# Reading a Binder's Interface on a Thioesterase Domain

The target is a thioesterase domain-containing protein from the nematode *Acrobeloides nanus*. Thioesterases cleave thioester bonds, such as those in acyl-CoA.

Target sequence: MTVDREHVNNKGTLHGGQTAALVDIVTARAVAVAHRNVPMSSTDLSVSYFLPVRIGEVLVIEGTVLKAGKTMAFTEIEFRRKSDNALIAKGKHNLAFVPISADKLKNLEPYY

The binder is an 81-residue miniprotein.

Starting binder sequence: GKIVKSDGIEIEVLSRTKDTLKVRLRYEGQEKEAEFDLTESSKIKRFSADTPIKLSAFPFSPNTYLLLVVIENKFAVEAIN

Co-folded model of the target and the binder:
């Protein structure tokens, strides 16, 4: 991912809020794709920031669904600068699947 | 543009419009094209029946869409502007 003008603060570095939004959205979508595509609620969302990244720099964004069961999923995600492989940020996101009756689930469109 | 992922997946953007994204994917000597409608709920697409590679494309911000690639429990994302 190339950092662009819409992602940065006034100093031209990636907004911490944008990084947190990426953690939230990407990990939840990954759980839906890998395991269970139903509504989910966040039970924990954390981000650790190590380095700034500027406009024009390229991020490698990769993660893992660490565990996914019937009721919960646990994920991690890393943001690294492509040029030097430096760790920019690390996120974790735990999700709970919204309870849905078997009959309603049978007729449900994919949530994502 | 051509994007090479660390897991050996190559992704090439073939076309990008307001409402569509078309990509070419290569993995282990196999190639497939995928097209996403960006105006509807994201659909999960399989690369092939022989591999556990799934794809999803979805909006992130007004000018940025994300292409998510999932292999089993591992994933990577690329931004498409």
């Amino acid at each position: 991912m190339t950092v662009d003008r819409e992602h940065v603060n006034n100093k031209g570095t990636l907004h911490g809020g944008q990084t947190a939004a990426l953690v939230d959205i990407v990990t939840a979508r990954a759980v839906a794709v890998a395991h269970r595509n139903v509504p989910m609620s966040s039970t924990d969302l954390s981000v650790s920031y190590f380095l700034p990244v500027r406009i024009g720099e390229v991020l490698v964004i990769e993660g893992t669904v660490l565990k996914a069961g019937k009721t919960m999923a646990f994920t991690e995600i890393e943001f690294r600068r492509k040029s030097d492989n430096a760790l920019i940020a690390k996120g974790k996101h735990n999700l709970a699947f919204v309870p849905i009756s078997a009959d309603k689930l049978k007729n449900l469109e994919p949530y994502y | 543009g051509k994007i090479v992922k660390s897991d050996g997946i190559e992704i090439e953007v073939l076309s990008r419009t307001k409402d569509t994204l078309k990509v070419r994917l290569r993995y282990e000597g196999q190639e497939k094209e995928a097209e996403f409608d960006l105006t509807e709920s994201s659909k999960i697409k399989r690369f092939s029946a022989d591999t556990p590679i799934k794809l999803s494309a979805f909006p992130f911000s007004p000018n940025t869409y994300l292409l998510l690639v999932v292999i089993e429990n591992k994933f990577a994302v690329e931004a498409i502007n």

The site on the target combines a helix, including Leu22, Ile25, Val26, Arg29, Ala30 and Val33, with a neighboring strand running from Ile61 to Val65. The binder lays its strands across both. Its Phe75 sits deepest in the greasy part, and Phe58 and Phe60 lie along the helix.

Structures and binding outcomes alike are computed from modelled complexes, not measured, so whether any design really binds is unknown. Each design is judged against the current lead and replaces it only if predicted to bind better; otherwise all its changes are dropped. When changes arrive together, their separate effects cannot be told apart.

## 1. E72I, K74T, A79H

The binder's Glu72, in a loop, grazes the target's Ala34. On the last strand, Lys74 lightly meets Gly63 and Thr64, and Ala79 rests against Met1. Pick the right word for this design's predicted binding: stronger or weaker?

Weaker, by a large predicted margin. Ile72 finds no steady partner, Thr74 only brushes Glu62, and His79 turns from Met1 to His7. Binder residue Asn63 also loses its hydrogen bond to Glu6. Histidine, larger and more polar than alanine, may simply suit the spot beside Met1 poorly.

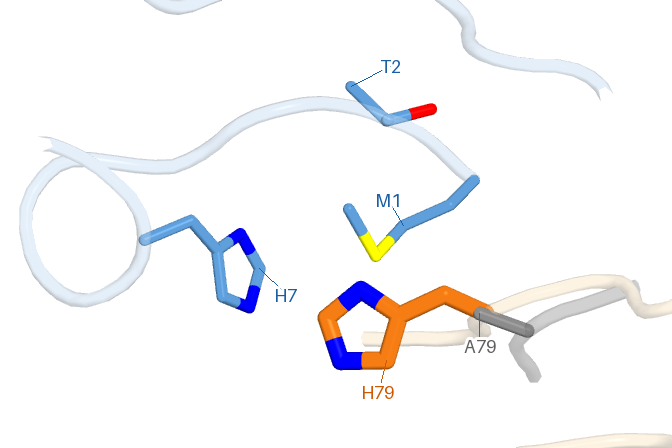
A79H near target residues Met1, Thr2 and His7, with the old side chain in gray, the new one in orange and the target in blue. Throughout, dashed lines are the polar contacts of just the one model drawn; the text goes by what most predictions agree on, which may be fewer bonds.

## 2. A57G, F58Y, L66Q

Ala57 touches Arg29 lightly, its neighbor Phe58 lies on Ile25 and Arg29, and Leu66, one strand over, skims Leu22 and Val26. Claim: this design and the current lead bind the target about equally. True or false?

False; it is predicted to bind far worse. The model cannot place the variant reliably, so there are no new contacts to read. One likely problem is Gln66, which brings a polar group to a greasy neighborhood.

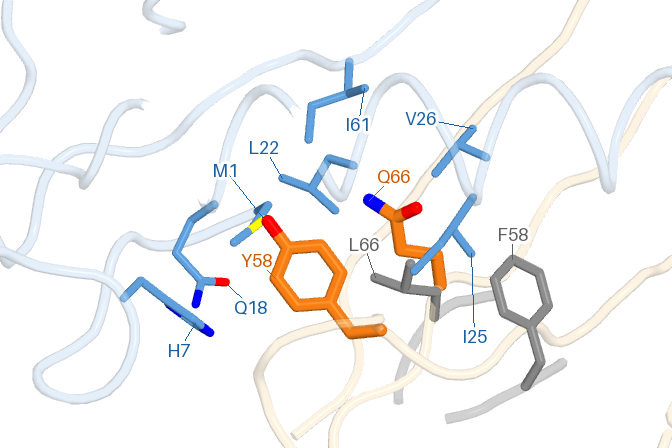
F58Y and L66Q, with the variant laid onto the earlier design's pose, near target residues Met1, His7, Gln18, Leu22, Ile25, Val26 and Ile61.

## 3. S42F, F60W, F75R, A79N

Ser42 grazes Arg29 and Tyr112. Phe60 covers Gln18, Ala21, Leu22 and Ile25. Phe75 fills a pocket lined by Val26, Thr27, Ala30, Gly63, Thr64, Val65 and Ile77, while its backbone pairs with Gly63. Ala79 rests on Met1. Is this design a poorer binder than the current lead?

Yes, a much poorer one by prediction. Its pose is too uncertain to interpret in detail, but arginine at 75 would put a charge where a greasy ring was buried, which is probably costly.

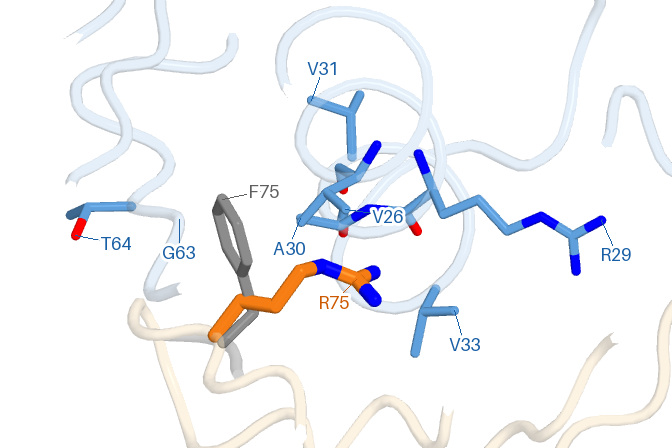
F75R near target residues Val26, Arg29, Ala30, Val31, Val33, Gly63 and Thr64.

## 4. F58W, E72L, F75N

Position 75 changes again, now to asparagine. Phe58, against Ile25 and Arg29, becomes tryptophan, and Glu72, at the edge near Ala34, becomes leucine. Stronger or weaker binding?

Weaker, and the predicted drop is large. Once more the modelled placement cannot be trusted. Asparagine is smaller than phenylalanine and polar, so it would probably fill the greasy pocket badly.

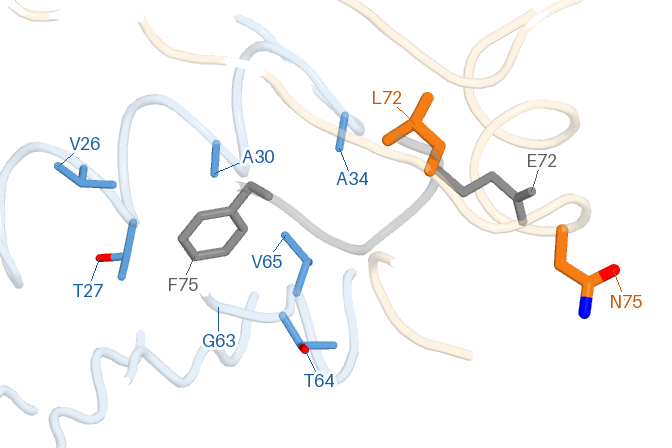
F75N and E72L, with the variant laid onto the earlier design's pose, near target residues Val26, Thr27, Ala30, Ala34, Gly63, Thr64 and Val65.

## 5. S6K, N63D, N73L, V77F

Ser6 hydrogen-bonds to Glu62, and Asn63 to Glu6. Asn73 pairs backbone to backbone with Val65, and its side chain adds a bond to Val65's backbone. Val77 sits on Val26 and Ile61, pairing with Ile61 through its backbone. True or false: this design and the current lead bind about equally?

False; the variant is predicted to bind worse. Lys6 gains a salt bridge with Glu62, and Phe77 reaches further, to Leu22 and Ile77. But Leu73 keeps only the backbone pairing, and Asp63 loses Glu6, perhaps because two acids repel. Ser61 and Thr64 also lose their bonds to Glu6.

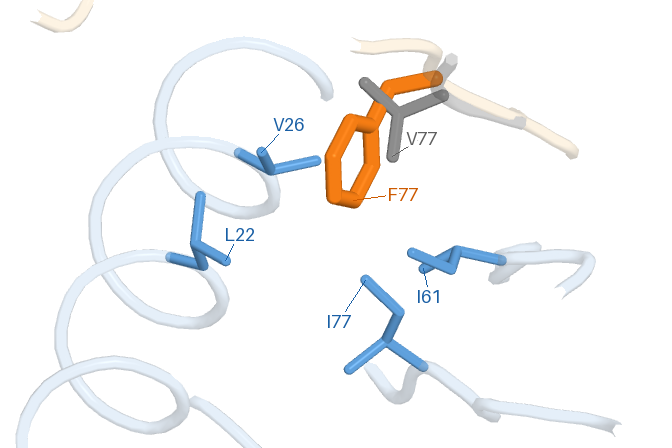
V77F near target residues Leu22, Val26, Ile61 and Ile77.

## 6. S6D, N63Q, L66K, A79M

The old residues are familiar: Ser6 bonded to Glu62, Asn63 bonded to Glu6, Leu66 skimming Leu22 and Val26, and Ala79 against Met1. Is this design a poorer binder than the current lead?

Yes, far poorer in the prediction. No dependable pose emerges, so the contacts cannot say why. Asp6 facing Glu62 would set two negative charges close together, a plausible part of the trouble.

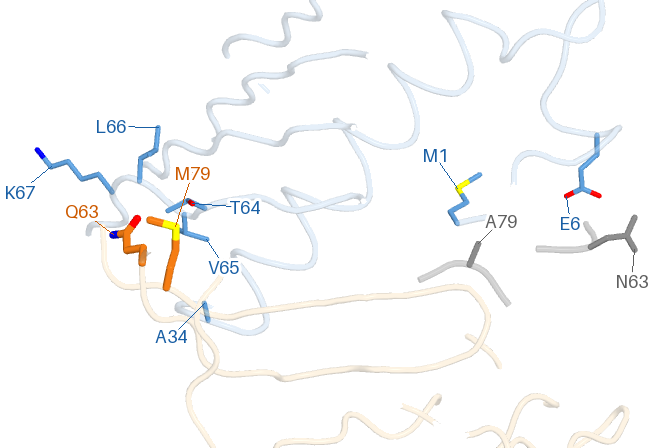
A79M and N63Q, with the variant laid onto the earlier design's pose, near target residues Met1, Glu6, Ala34, Thr64, Val65, Leu66 and Lys67.

## 7. S56V, K74A, A76R

Ser56 hydrogen-bonds to Arg29. Lys74 lightly touches Gly63 and Thr64, and Ala76 does the same to Ile61 and Glu62. Stronger or weaker binding?

Neither; the two are predicted to be about equal, so the current lead stays. Val56 trades Arg29 for Val33, Ala74 keeps its light touches, and Arg76 settles against Glu62, its opposite in charge. Asn73 loses its side-chain bond to Val65's backbone. Gains and losses may roughly cancel.

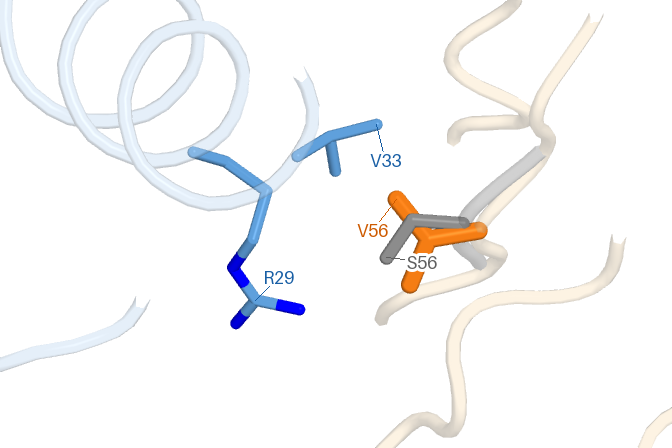
S56V near target residues Arg29 and Val33.

## 8. S6K, K54L, F58Y, V77I

Lys54 rests on Val33 and hydrogen-bonds to its backbone. The other three positions have the partners already described: Glu62 for Ser6, Ile25 and Arg29 for Phe58, Val26 and Ile61 for Val77. Claim: this design matches the current lead. True or false?

False; it is predicted to be the worse binder. Lys6 again forms a salt bridge with Glu62, and Ile77 keeps all of valine's contacts. Tyr58, however, lets go of Arg29. Leu54 still covers Val33 but has no polar group to replace lysine's hydrogen bond, which may contribute.

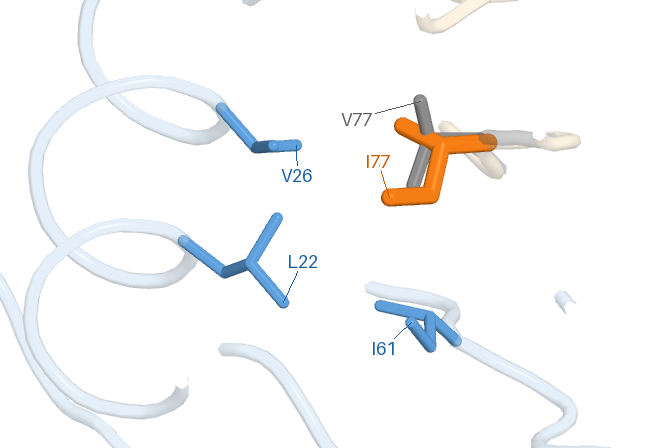
V77I near target residues Leu22, Val26 and Ile61.

## 9. F60W, N63D, L66T, E78D

Phe60 lies on Gln18, Ala21, Leu22 and Ile25, and Asn63 bonds to Glu6. Leu66 skims the helix, and Glu78's side chain bonds to Met1's backbone. Is this design a poorer binder?

Yes, poorer, the model predicts. Trp60 keeps the greasy contacts but leaves Gln18, while Asp63 and Thr66 hold nothing steadily. Asp78 merely brushes Met1; its side chain is shorter than glutamate's and may not reach.

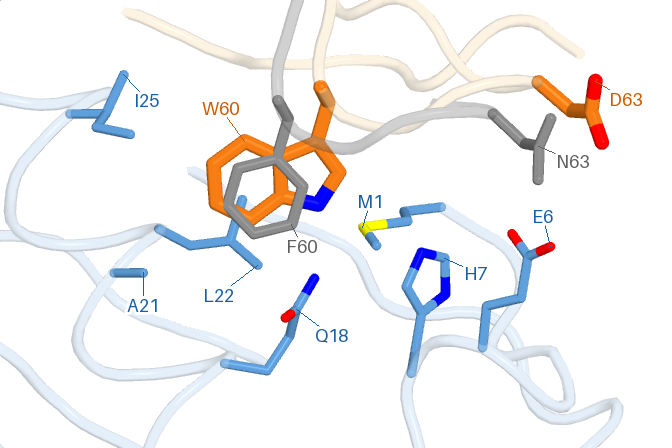
F60W and N63D near target residues Met1, Glu6, His7, Gln18, Ala21, Leu22 and Ile25.

## 10. S42V, I44F, L68Y, N81K

Ser42 grazes Arg29 and Tyr112, Ile44 covers Val33, Leu68 lies on Arg29 and Ala30, and Asn81 just meets Asp4. Stronger or weaker?

Weaker, according to the prediction. Yet the new residues find partners: Val42's backbone bonds to Arg29, Phe44 spreads over Arg29, Ala32, Val33 and Asn37, Tyr68 touches Val26 and Arg29, and Lys81 forms a salt bridge with Asp4. Meanwhile Phe60 lets go of Gln18 and Ala21, and Ser56 no longer rests on Arg29. Those losses may outweigh the gains.

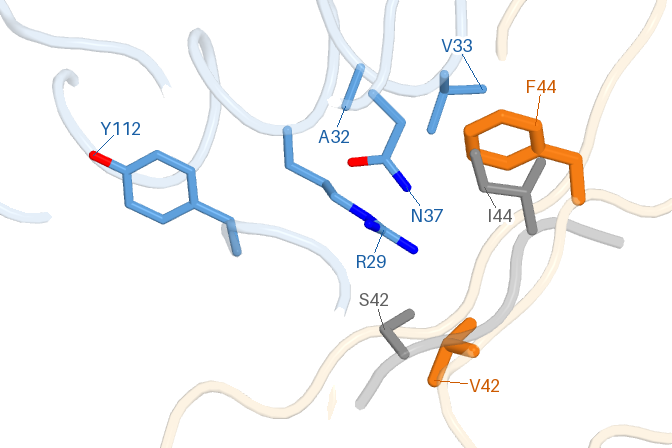
I44F and S42V near target residues Arg29, Ala32, Val33, Asn37 and Tyr112.

## 11. F58L, K74H, E78R

Phe58 covers Ile25 and Arg29, Lys74 lightly meets Gly63 and Thr64, and Glu78 bonds to the backbone of Met1. True or false: this design binds about as well as the current lead?

False; a much worse binder is predicted. The model offers no reliable arrangement for the new side chains. Leucine is smaller than phenylalanine and lacks its ring, so Leu58 may cover less of the helix.

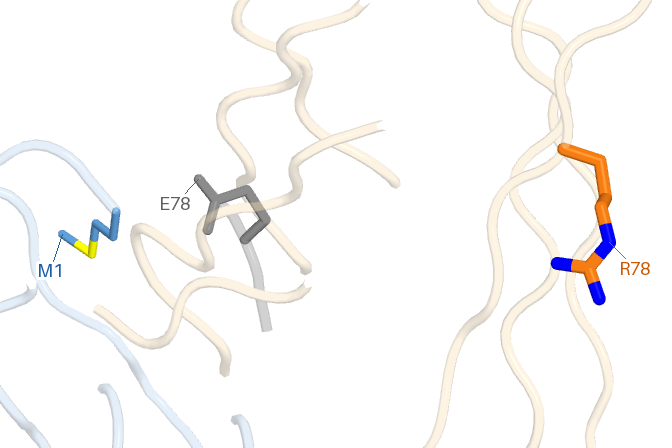
E78R, with the variant laid onto the earlier design's pose, near target residue Met1.

## 12. F58Y, L66D, V70A

Val70 covers Val33 and Ala34. Phe58 and Leu66 start from the helix contacts already seen. Is this design a poorer binder than the current lead?

Yes, it is predicted to be poorer. Tyr58 this time holds both Ile25 and Arg29, but Asp66 has no steady contact. Ala70 only grazes Val33 and Ala34, as might be expected of a smaller side chain. Lys54 also loses its bond to Val33's backbone.

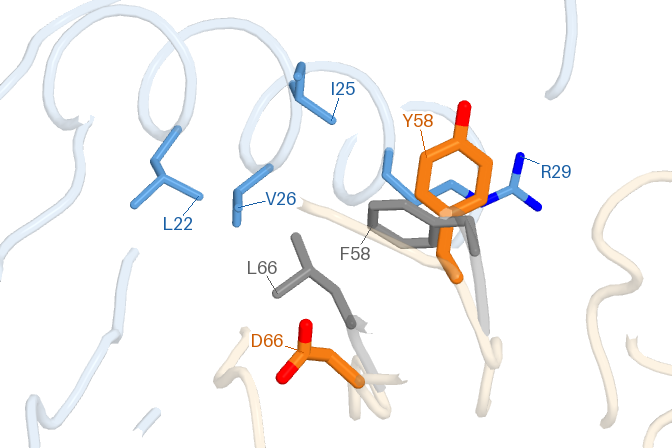
F58Y and L66D near target residues Leu22, Ile25, Val26 and Arg29.

## 13. S6A, D7S, S48P

Ser6 bonds to Glu62; Asp7 and Ser48, both in loops, hold nothing steadily. Stronger or weaker binding?

Stronger, the model predicts, so all three changes carry forward in a new current lead. Ala6 keeps only faint touches to Arg29 and Tyr112, and Pro48 still contacts nothing. Ser7 now hydrogen-bonds to Arg29. Nearby, the binder's Glu40 forms a salt bridge with Lys82, and Ser41 bonds to Glu62. These new polar links probably help, though Ile44 loses Val33.

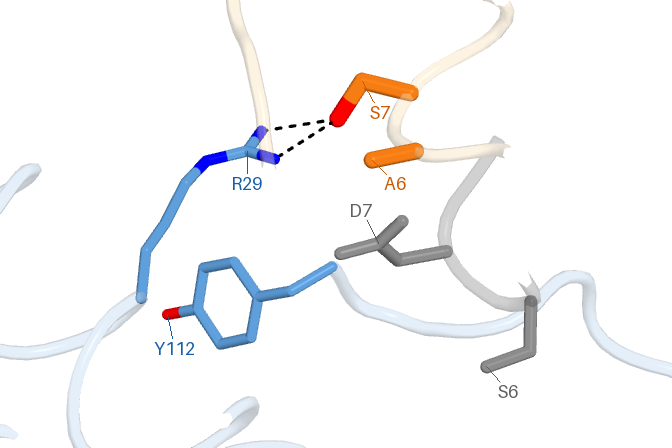
D7S and S6A, with the old binder laid onto the new pose, near target residues Arg29 and Tyr112.

## 14. S42E, D50S, A79P

In this lead, Ser42 bonds to Glu62 through both backbone and side chain. Asp50 touches nothing, and Ala79 rests on Met1. Claim: this design equals the current lead. True or false?

False; its predicted binding is far worse. None of the three new residues has a steady contact, and the whole pose differs. Losing the links to Glu62 and Met1 fits the result, but with the pose changed the cause stays open.

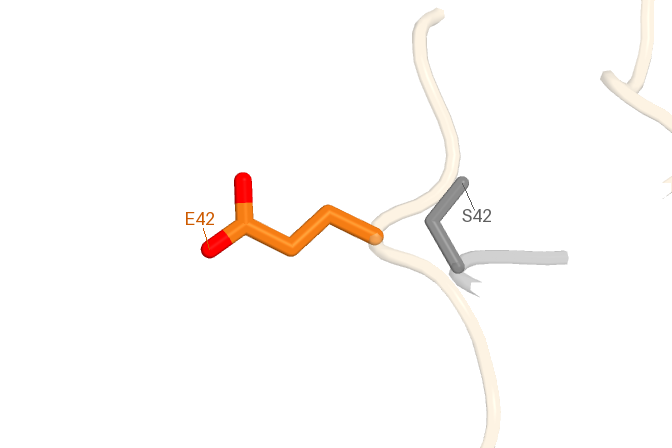
S42E, with the old binder laid onto the new pose; no target residue is close enough to be drawn.

## 15. S7D, E40S, S42R, S56F

Ser7 bonds to Arg29, Glu40 pairs with Lys82, Ser42 bonds to Glu62, and Ser56 bonds to Arg29. Is this design a poorer binder?

Yes, a poorer one by prediction. Phe56 spreads over Arg29, Val33, Tyr111 and Tyr112, but Asp7, Ser40 and Arg42 all come away empty. Ser40 has no charge to offer Lys82, so losing that salt bridge is a likely cost.

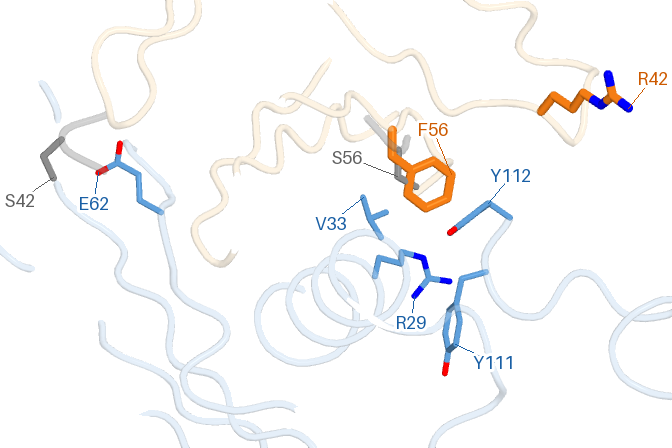
S56F and S42R near target residues Arg29, Val33, Glu62, Tyr111 and Tyr112.

## 16. S41D, F60Y, L68M

Ser41 bonds to Glu62. Phe60 in this lead covers Met1, His7, Gln18 and Leu22, and Leu68 lies on Arg29 and Ala30. Stronger or weaker?

Weaker, in the model's estimate. Tyr60 bonds to Gln18 but gives up Met1 and His7. Met68 keeps its partners and adds Val26. Asp41 loses Glu62, perhaps through repulsion between acids, and the Ser7 and Glu40 links vanish too.

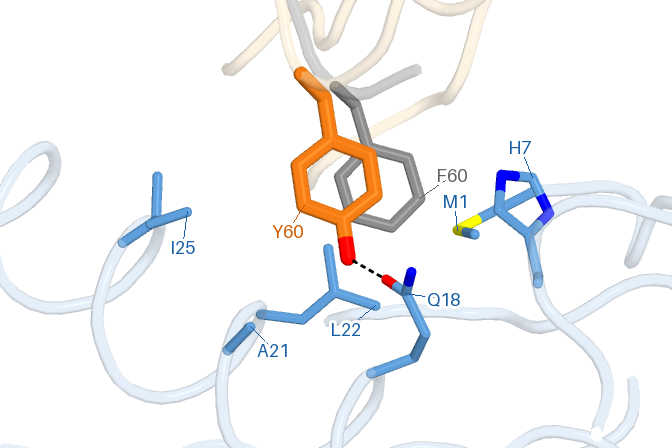
F60Y near target residues Met1, His7, Gln18, Ala21, Leu22 and Ile25.

## 17. F36L, S42E, R46Q, L68I

Phe36 and Arg46 touch nothing on the target. Ser42 bonds twice to Glu62, and Leu68 covers Arg29 and Ala30. True or false: this design and the current lead bind about equally?

False; the variant is predicted to bind better, and its four changes join the lead. Leu36 and Gln46 still make no contact. Glu42 keeps its backbone bond to Glu62. Ile68 swaps Ala30 for Val26, while Val70 picks up Ala30. The greasy cover is thus preserved, but the contacts do not clearly explain the gain.

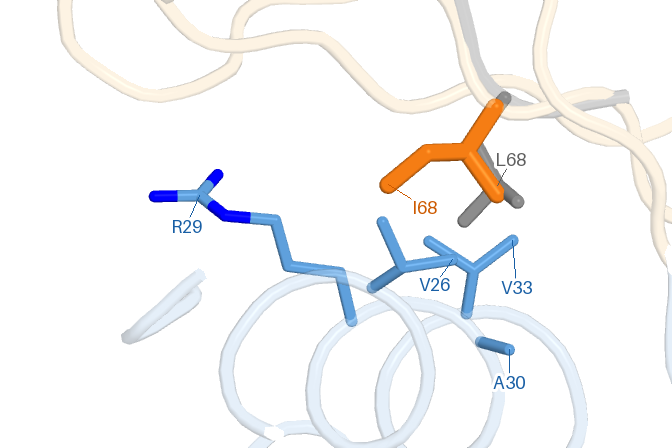
L68I near target residues Val26, Arg29, Ala30 and Val33.

## 18. K5M, F60W, I68Y, F75I

Lys5 grazes Tyr112, Phe60 covers Met1, His7, Gln18 and Leu22, Ile68 lies on Val26 and Arg29, and Phe75 fills its pocket. Is this design a poorer binder than the current lead?

Yes, much poorer by prediction. Tyr68 keeps its partners, but Trp60 leaves Met1 and His7. Ile75 keeps the backbone pairing with Gly63 yet loses Thr27, Thr64, Val65 and Ile77, probably because it is smaller than phenylalanine. The pose shifts, and the Ser7, Glu40 and Ser41 links to the target break.

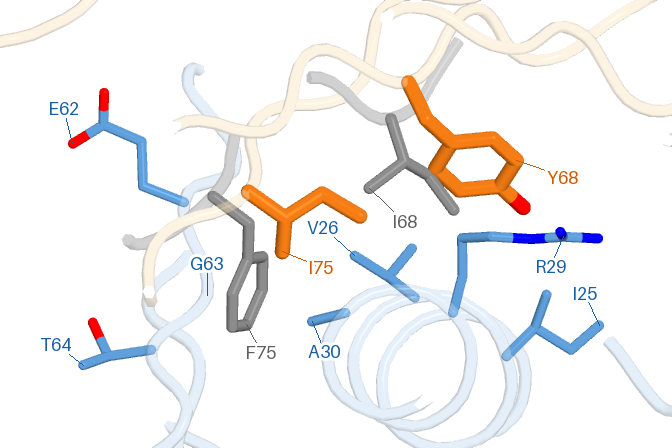
F75I and I68Y near target residues Ile25, Val26, Arg29, Ala30, Glu62, Gly63 and Thr64.

## The design that remains

The overall best is design 17, which carries S6A, D7S, F36L, S42E, R46Q, S48P and L68I. It is predicted to bind far better than the starting binder.

Final binder sequence: GKIVKASGIEIEVLSRTKDTLKVRLRYEGQEKEAELDLTESEKIKQFPADTPIKLSAFPFSPNTYLLIVVIENKFAVEAIN

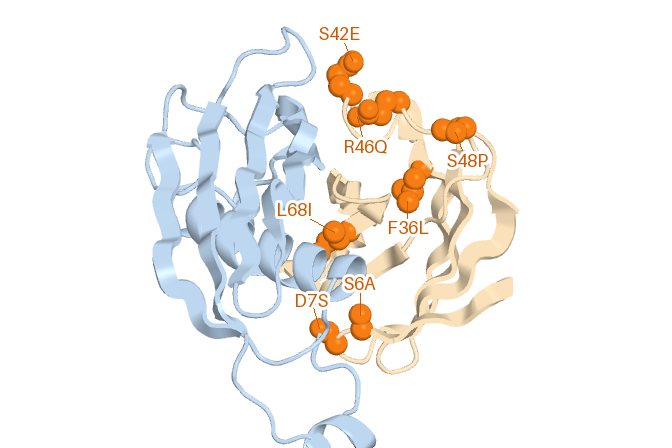
The whole final complex, with the target in pale blue, the binder in pale orange, and the side chains that differ from the start as orange spheres.

## What this target wants from a binder

The predictions favor a greasy core held in place by a polar rim. Phe75 is the center: arginine, asparagine and isoleucine there all appear in designs predicted to be far worse. Phenylalanine also looks best kept at 58 and 60, since no design replacing either is predicted to improve. Position 68 wants a greasy side chain; isoleucine appears in the best design, while tyrosine and methionine appear only in weaker ones. Leu66, Val70 and Val77 are best left greasy, and Ala79 left small.

Around the rim, Ser7 suits Arg29, Glu40 suits Lys82, and Ser41 suits Glu62. Position 42 depends on its company: glutamate appears in both a much weaker design and the best one, where its backbone holds Glu62. Asn63 and Asn73 also look worth keeping.

What to avoid is polar or charged groups in the greasy core, and acids at 6, 41 or 63, close to the target's own glutamates. A new salt bridge is no guarantee either: Lys6 gains one with Glu62 in two designs, both predicted to be weaker. Because every design combines several changes, these remain leanings about single positions, not proofs.